# An antibody Fv against an MftR C-terminal domain-containing protein

A glutamate in a target loop stands out at this site, met by both chains of the starting antibody. The target is an MftR C-terminal domain-containing protein from Anaeromyxobacter, possibly just one domain of it. All structures and binding effects here are computed, not measured, and may be mistaken.

Target sequence: MLDAVMIGGRELRPAPLTLRGIHALMKAGHVSKLPGYAELPDHEQLVLMVGFVAAALGVEESWLWDNVGVADFDALRRLFEGVLLASRLVGEKPEPGEAVSR

Starting design: VH: EVQLVESGGGLVQPGGSLRLSCAASGFTFSDYLMNWVRQAPGKGLEWVSYIWPDGSYIYYADSVKGRFTISRDNAKNSLYLQMNSLRAEDTAVYYCARRDRGVGGLLDIEGFAYWGQGTLVTVSS VL: DIVMTQSPLSLPVTPGEPASISCRSSQSLGPFSPFTYLDWYLQKPGQSPQLLIYLVSNRYSGVPDRFSGSGSGTDFTLKISRVEAEDVGVYYCMQIGRPTTFGQGTRLEIK

Binder residues carry H: for the heavy chain or L: for the light chain, and target residues have no prefix. Numbering is sequential along each chain, not by an antibody scheme.

That glutamate, E39, forms a salt bridge with H:R99 and touches H:Y50 and L:I96. Nearby, CDR-H3 lies against L34, Y37 and V90, while CDR-L1 reaches helical residues including F73 and F80.

## Round 1: H:D108S

What happens when serine replaces the aspartate H:D108 in CDR-H3?

Prediction: The mutation is expected to enhance affinity. The aspartate has no lasting partner, whereas serine hydrogen-bonds to the backbone of P35. A small neutral residue probably fits this loop better than a charge does. Packing also appears elsewhere, on E81, L84 and V90. This design becomes the running best.

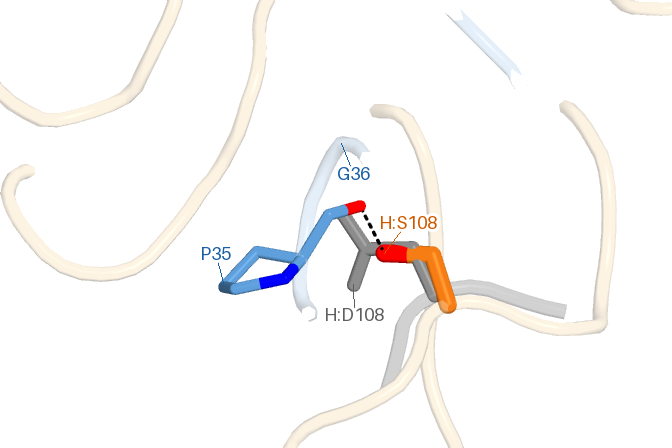
H:D108S beside P35 and G36, with the old side chain gray, the new one orange and target residues blue. Each close-up shows one of several predicted models, with close polar atoms joined by dashes; only those that persist from model to model count as bonds in the text.

## Round 2: H:L106N

How does a polar asparagine fare in place of H:L106 in CDR-H3?

Prediction: It is predicted to be tolerated, with about no change. Leucine rests on L34 and L89 and pairs its backbone with that of L89, while asparagine only grazes these residues and P35. The contacts do not explain why the loss costs so little. The running best keeps leucine.

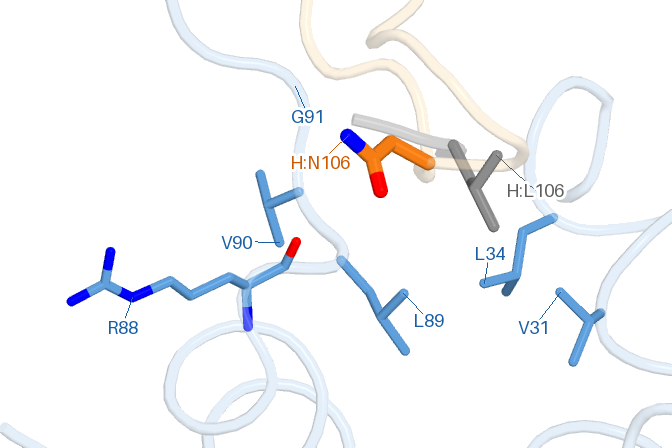
H:L106N with target residues L34, L89, V90 and G91.

## Round 3: H:L106N, H:L107I and L:I96L

What if H:L106N comes with its neighbour H:L107I and with L:I96L in CDR-L3?

Prediction: Together they are predicted to be advantageous. The binder shifts, and H:N106 now lies against L89 and V90 and hydrogen-bonds to the G91 backbone. H:I107 keeps leucine's contacts with L34, Y37 and the L89 backbone, adding packing on L84 and V90 and a backbone bond to G91. L:L96 touches E39 as before.

Isoleucine branches closer to the backbone than leucine and may fill this hydrophobic patch better, but its contribution is not isolated. All three mutations enter the running best.

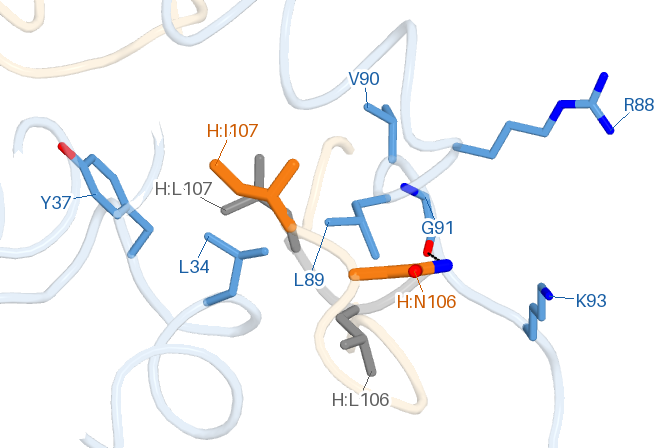
H:L107I and H:L106N among L34, Y37, L89, V90 and G91.

## Round 4: H:R101E, L:P34A and L:L96I

What follows from reversing the charge of H:R101 in CDR-H3, alongside L:P34A in CDR-L1 and L:L96I?

Prediction: Affinity is expected to fall sharply, and the variant cannot be placed reliably on the target. In the running best, H:R101 forms a salt bridge with E95, which glutamate would probably repel. L:P34 nestles among Y37, F80, E81 and L84, where alanine offers less surface and rigidity. Either could matter, as could the milder swap beside E39.

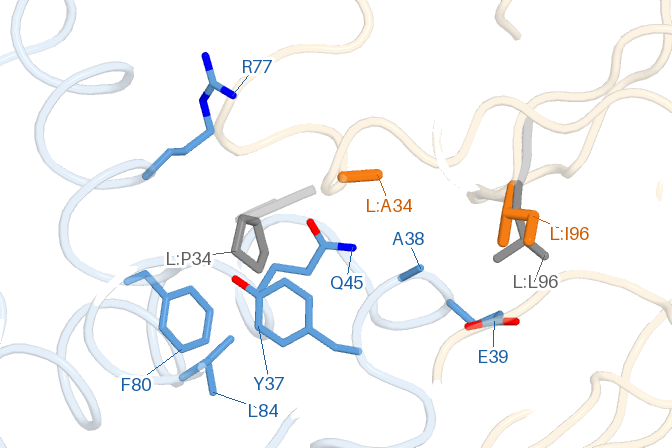
L:P34A and L:L96I laid onto the earlier pose, near Y37, E39, F80 and L84.

## Round 5: H:Y50E and H:N106R

How does the site respond to two new charges, H:Y50E in CDR-H2 and H:N106R in CDR-H3?

Prediction: The pair is predicted to be very damaging. H:Y50 lies against E39 and hydrogen-bonds to its backbone, whereas glutamate brings a like charge close to it. H:R106 merely brushes P35 and L89, giving up asparagine's packing and its bond to G91. The binder moves, and repulsion and lost fit are both plausible causes.

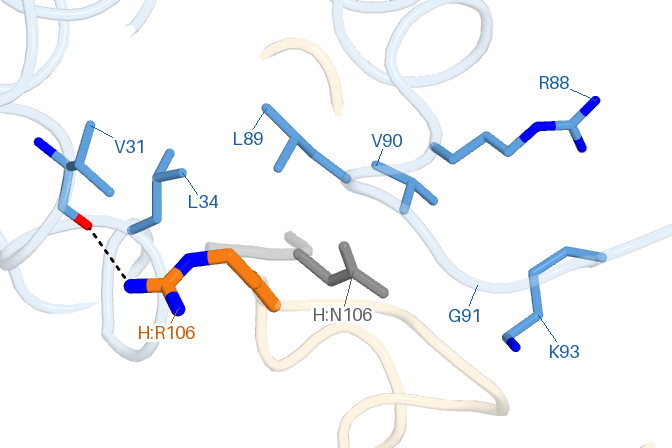
H:N106R with L34, L89, V90 and G91.

## Round 6: H:Y32K, L:F35M and L:Y37N

What is the effect of exchanging three aromatic rings in CDR-H1 and CDR-L1, through H:Y32K, L:F35M and L:Y37N?

Prediction: This is expected to reduce affinity greatly. H:Y32 hydrogen-bonds to E92, L:F35 covers E81 and V90, and L:Y37 rests on A38. No dependable complex emerges for the variant, so its contacts are unknown. Flexible or smaller side chains may be poor substitutes for these broad, rigid surfaces.

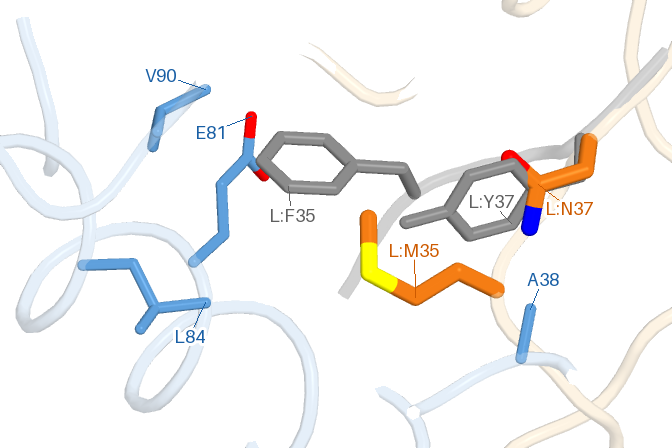
L:F35M and L:Y37N overlaid on the earlier pose, with A38, E81, L84 and V90.

## Round 7: L:S33N

Does it matter if L:S33 in CDR-L1 becomes asparagine?

Prediction: Affinity is expected to stay about the same. Serine only skims Y37, Q45 and R77, while the longer amide hydrogen-bonds to Q45. That bond may do little more than replace bonds to water. The running best is unchanged.

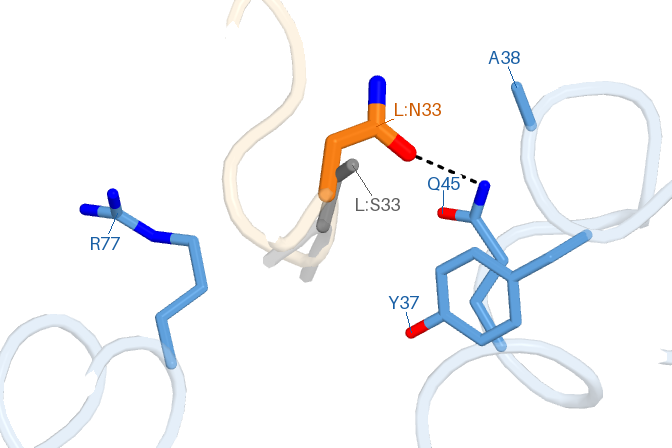
L:S33N beside Y37, A38, Q45 and R77.

## Round 8: H:Y57H, H:G104Y and H:I107D

What comes of combining H:Y57H in CDR-H2 with H:G104Y and H:I107D in CDR-H3?

Prediction: The set is predicted to be severely damaging. Aspartate holds none of isoleucine's contacts with L34, Y37, L84 and V90, probably because burying a charge there is costly. Histidine keeps L40 and the bond to E44 but loses K33 and P41. H:Y104, like the glycine before it, scarcely reaches the target. The pose changes, and the blame cannot be divided.

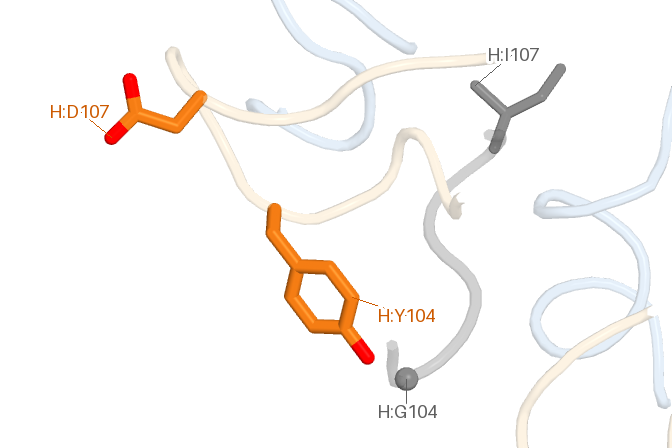
H:I107D and H:G104Y, with the old binder laid onto the new pose and no target residue near enough to draw.

## Round 9: H:W52H

What does histidine do in place of the CDR-H2 tryptophan H:W52?

Prediction: This single mutation is expected to reduce affinity steeply. Tryptophan spans K33, G36 and L40, but histidine reaches only G36, and the binder repositions, losing CDR-H3 packing on V90 and K93. The large double ring appears to brace the antibody across this stretch in a way the smaller, more polar ring cannot.

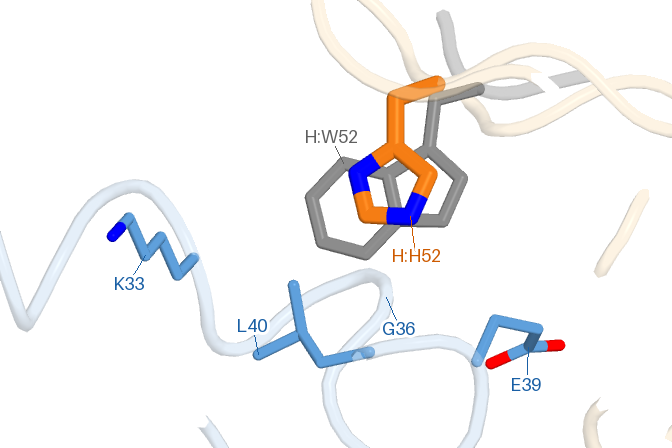
H:W52H with K33, G36, E39 and L40.

## Round 10: H:G26H

What if the glycine H:G26 in CDR-H1 gains a histidine side chain?

Prediction: The change is predicted to be tolerated, without benefit. Glycine grazes E98 and histidine grazes A99, so this position seems peripheral enough to leave room. Packing on P41 and K93 lapses elsewhere at no evident cost. The mutation is not carried forward.

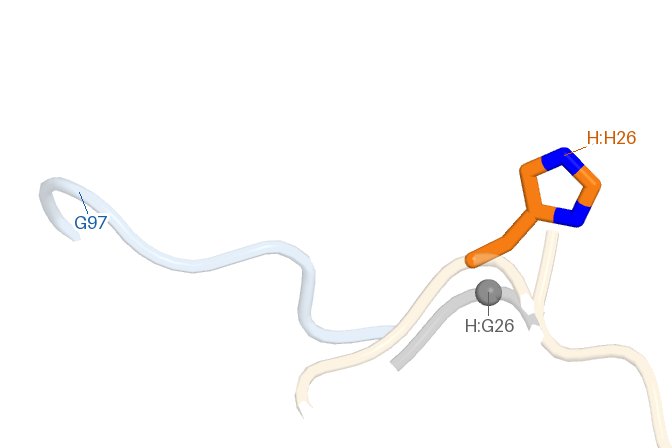
H:G26H near G97.

## Round 11: H:Y50F and L:L96D

How do H:Y50F and L:L96D, both beside E39, affect the design?

Prediction: They are predicted to be highly damaging, and leave the binding geometry uncertain. Phenylalanine lacks the hydroxyl with which H:Y50 can bond to the E39 backbone. Aspartate puts an acid where L:L96 leans on that same glutamate. A missing bond, charge repulsion or both could be responsible.

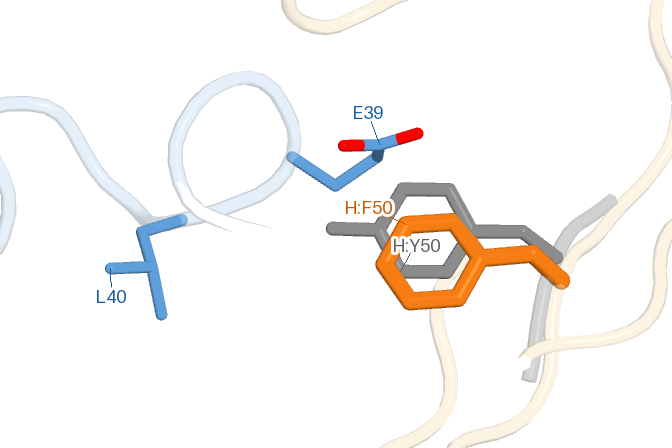
H:Y50F placed on the earlier pose, beside E39 and L40.

## Round 12: H:R99I, H:G105R and L:F32R

What happens when H:R99I removes one arginine while H:G105R and L:F32R add two?

Prediction: A large reduction in affinity is expected, with no trustworthy model of the complex. Isoleucine cannot keep the salt bridge from CDR-H3 to E39. L:F32 sits against D42, L46, M49 and F73, a mostly nonpolar patch likely to disfavor a charge. Arginine replacing H:G105 might also crowd V31, L34, P35 and L89, which glycine only just reaches.

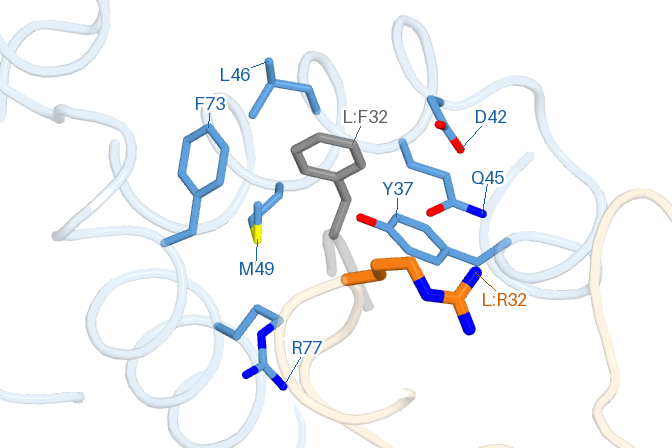
L:F32R laid onto the earlier pose, among Y37, D42, L46, M49 and F73.

## Round 13: H:N106L, H:I107V and L:R98Q

How does the design fare with H:N106L and H:I107V in CDR-H3, plus L:R98Q in CDR-L3?

Prediction: The trio is expected to reduce affinity substantially. Valine, one carbon smaller than isoleucine, touches L34, L84 and L89 but no longer Y37 or V90. H:L106 returns to L34 and L89, both bonds to G91 disappear, and the pose shifts. Glutamine still meets P41 as arginine does, which hints that the trouble lies in CDR-H3.

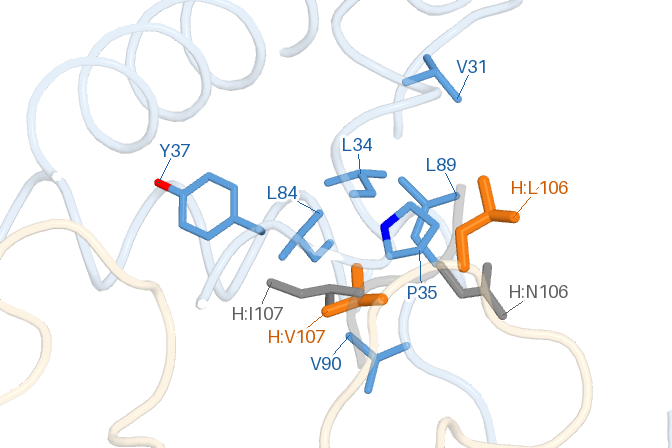
H:I107V and H:N106L with L34, Y37, L84, L89 and V90.

## Round 14: H:N106L, H:I107L and H:S108Y

What if H:N106L and H:I107L restore the original leucines while H:S108Y adds a ring next door?

Prediction: The result is predicted to be strongly damaging. Tyrosine lies on P35 and G36 and bonds to P35 through its backbone. In the altered pose, however, neither leucine holds V90 or G91, and H:L107 also misses Y37. The bulky ring may displace the loop, though it is not tested alone.

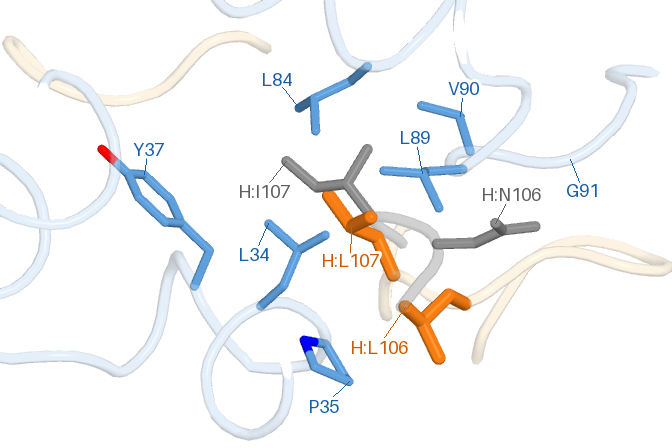
H:I107L and H:N106L among L34, P35, Y37, L89, V90 and G91.

## Round 15: H:N106L, H:I107L and L:L96V

And if H:N106L and H:I107L are paired with L:L96V instead?

Prediction: This is expected to reduce affinity, though less drastically. The leucines resume their earlier contacts with L34, Y37 and L89, surrendering L84, V90 and G91. Valine still touches E39, while H:Y57 loses packing on L40 and E44. This largely undoes round 3 and suggests that the asparagine and isoleucine pair fits better.

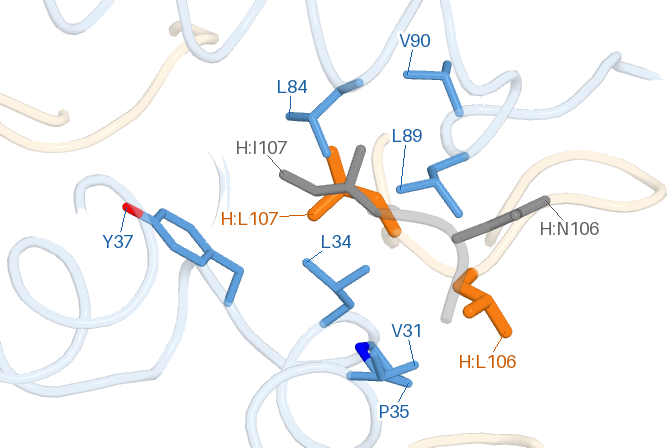
H:I107L and H:N106L beside L34, Y37, L84, L89 and V90.

## Round 16: H:R98T and L:P34S

What do two small hydroxyl side chains bring, as H:R98T in CDR-H3 and L:P34S in CDR-L1?

Prediction: They are predicted to be very damaging, and the antibody finds no convincing placement. H:R98 hardly contacts E92, although it might support its own loop. Serine takes away the proline ring that fits among Y37, F80, E81 and L84, and could loosen CDR-L1 as well.

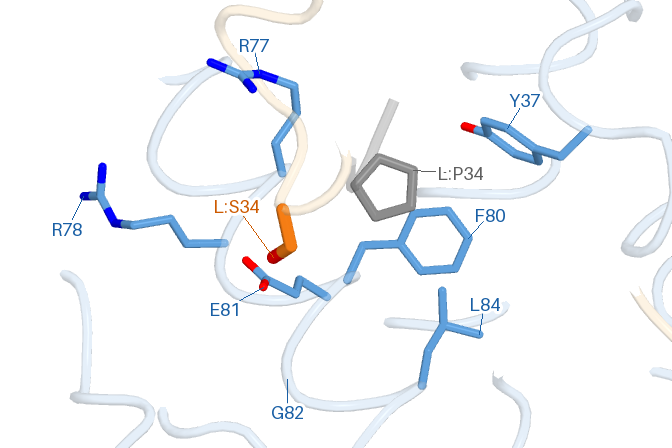
L:P34S superimposed on the earlier pose, with Y37, F80, E81 and L84.

## Round 17: L:P34G, L:F35A and L:R98S

What results from smaller light-chain residues, through L:P34G, L:F35A and L:R98S?

Prediction: Expected affinity drops heavily, and the new contacts cannot be assigned with confidence. The mutations remove the proline against F80 and L84, the phenyl ring against E81 and V90, and the arginine against P41. Every variant lacking L:P34 fares badly, which suggests it matters, but each carries other mutations too.

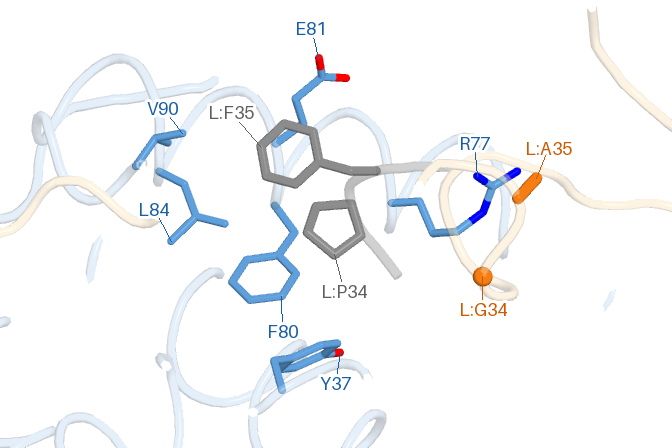
L:P34G and L:F35A laid onto the earlier pose, near Y37, F80, E81, L84 and V90.

## Round 18: H:G105P and L:S33N

What happens when H:G105P in CDR-H3 accompanies L:S33N?

Prediction: The pair is expected to enhance affinity. Proline settles against V31, which glycine only brushes, and L:N33 again bonds to Q45. H:W52 gains a bond to the E39 backbone and H:E110 meets K93, while both bonds to G91 are lost. Since L:S33N alone makes little difference, proline probably drives the gain, by itself or with the asparagine, perhaps also by stiffening the loop. Both mutations join the running best.

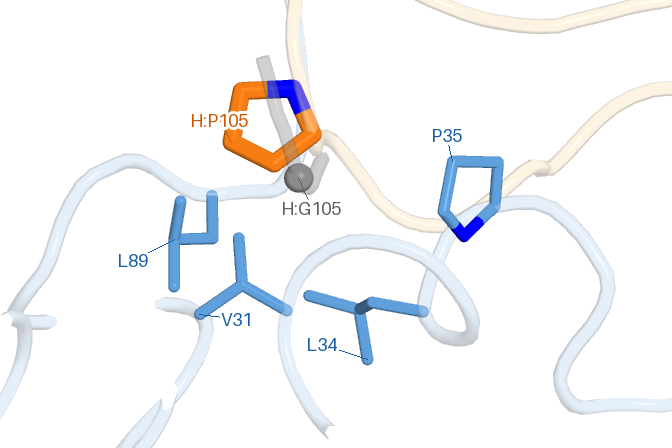
H:G105P with V31, L34, P35 and L89.

## The resulting design

The overall best carries H:G105P, H:L106N, H:L107I, H:D108S, L:S33N and L:I96L. It is predicted to bind far better than the starting design, and its interface is modelled with confidence.

Final design: VH: EVQLVESGGGLVQPGGSLRLSCAASGFTFSDYLMNWVRQAPGKGLEWVSYIWPDGSYIYYADSVKGRFTISRDNAKNSLYLQMNSLRAEDTAVYYCARRDRGVGPNISIEGFAYWGQGTLVTVSS VL: DIVMTQSPLSLPVTPGEPASISCRSSQSLGPFNPFTYLDWYLQKPGQSPQLLIYLVSNRYSGVPDRFSGSGSGTDFTLKISRVEAEDVGVYYCMQLGRPTTFGQGTRLEIK

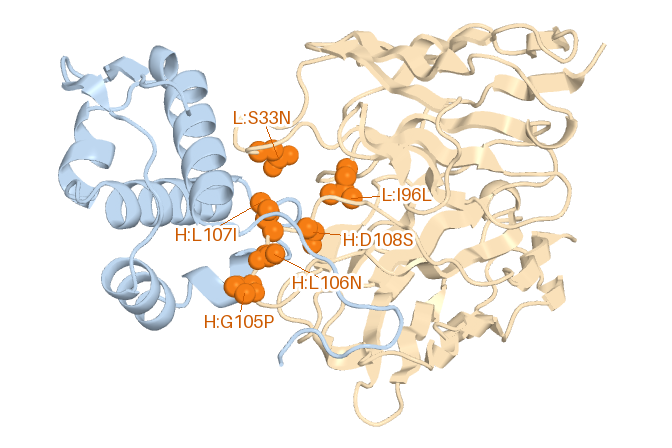
The whole final complex, with the target pale blue, the binder pale orange and side chains that differ from the start as orange spheres.

## What does this target want from a binder?

Around E39, the predictions favor a positive partner at H:R99, aromatic hydrogen-bond donors at H:Y50 and H:W52, and a nonpolar neighbour at L:L96. The case for tryptophan is clearest, because its replacement is tested alone.

Along CDR-H3, they favor isoleucine at H:107 against L34, Y37, L84 and V90, with its backbone paired to L89. Proline at H:105 covers V31, and a small neutral serine at H:108 bonds to P35. Asparagine at H:106 is favored only in combination, and the bonds to G91 appear dispensable. On the helices, the predictions favor keeping the rings of L:F32, L:P34 and L:F35.

They argue against acids beside E39, charges on the hydrophobic patches, and trimming rings that are already well seated, although most of that evidence comes from grouped mutations. An extra hydrogen bond or a larger side chain at the rim need not improve predicted affinity by itself.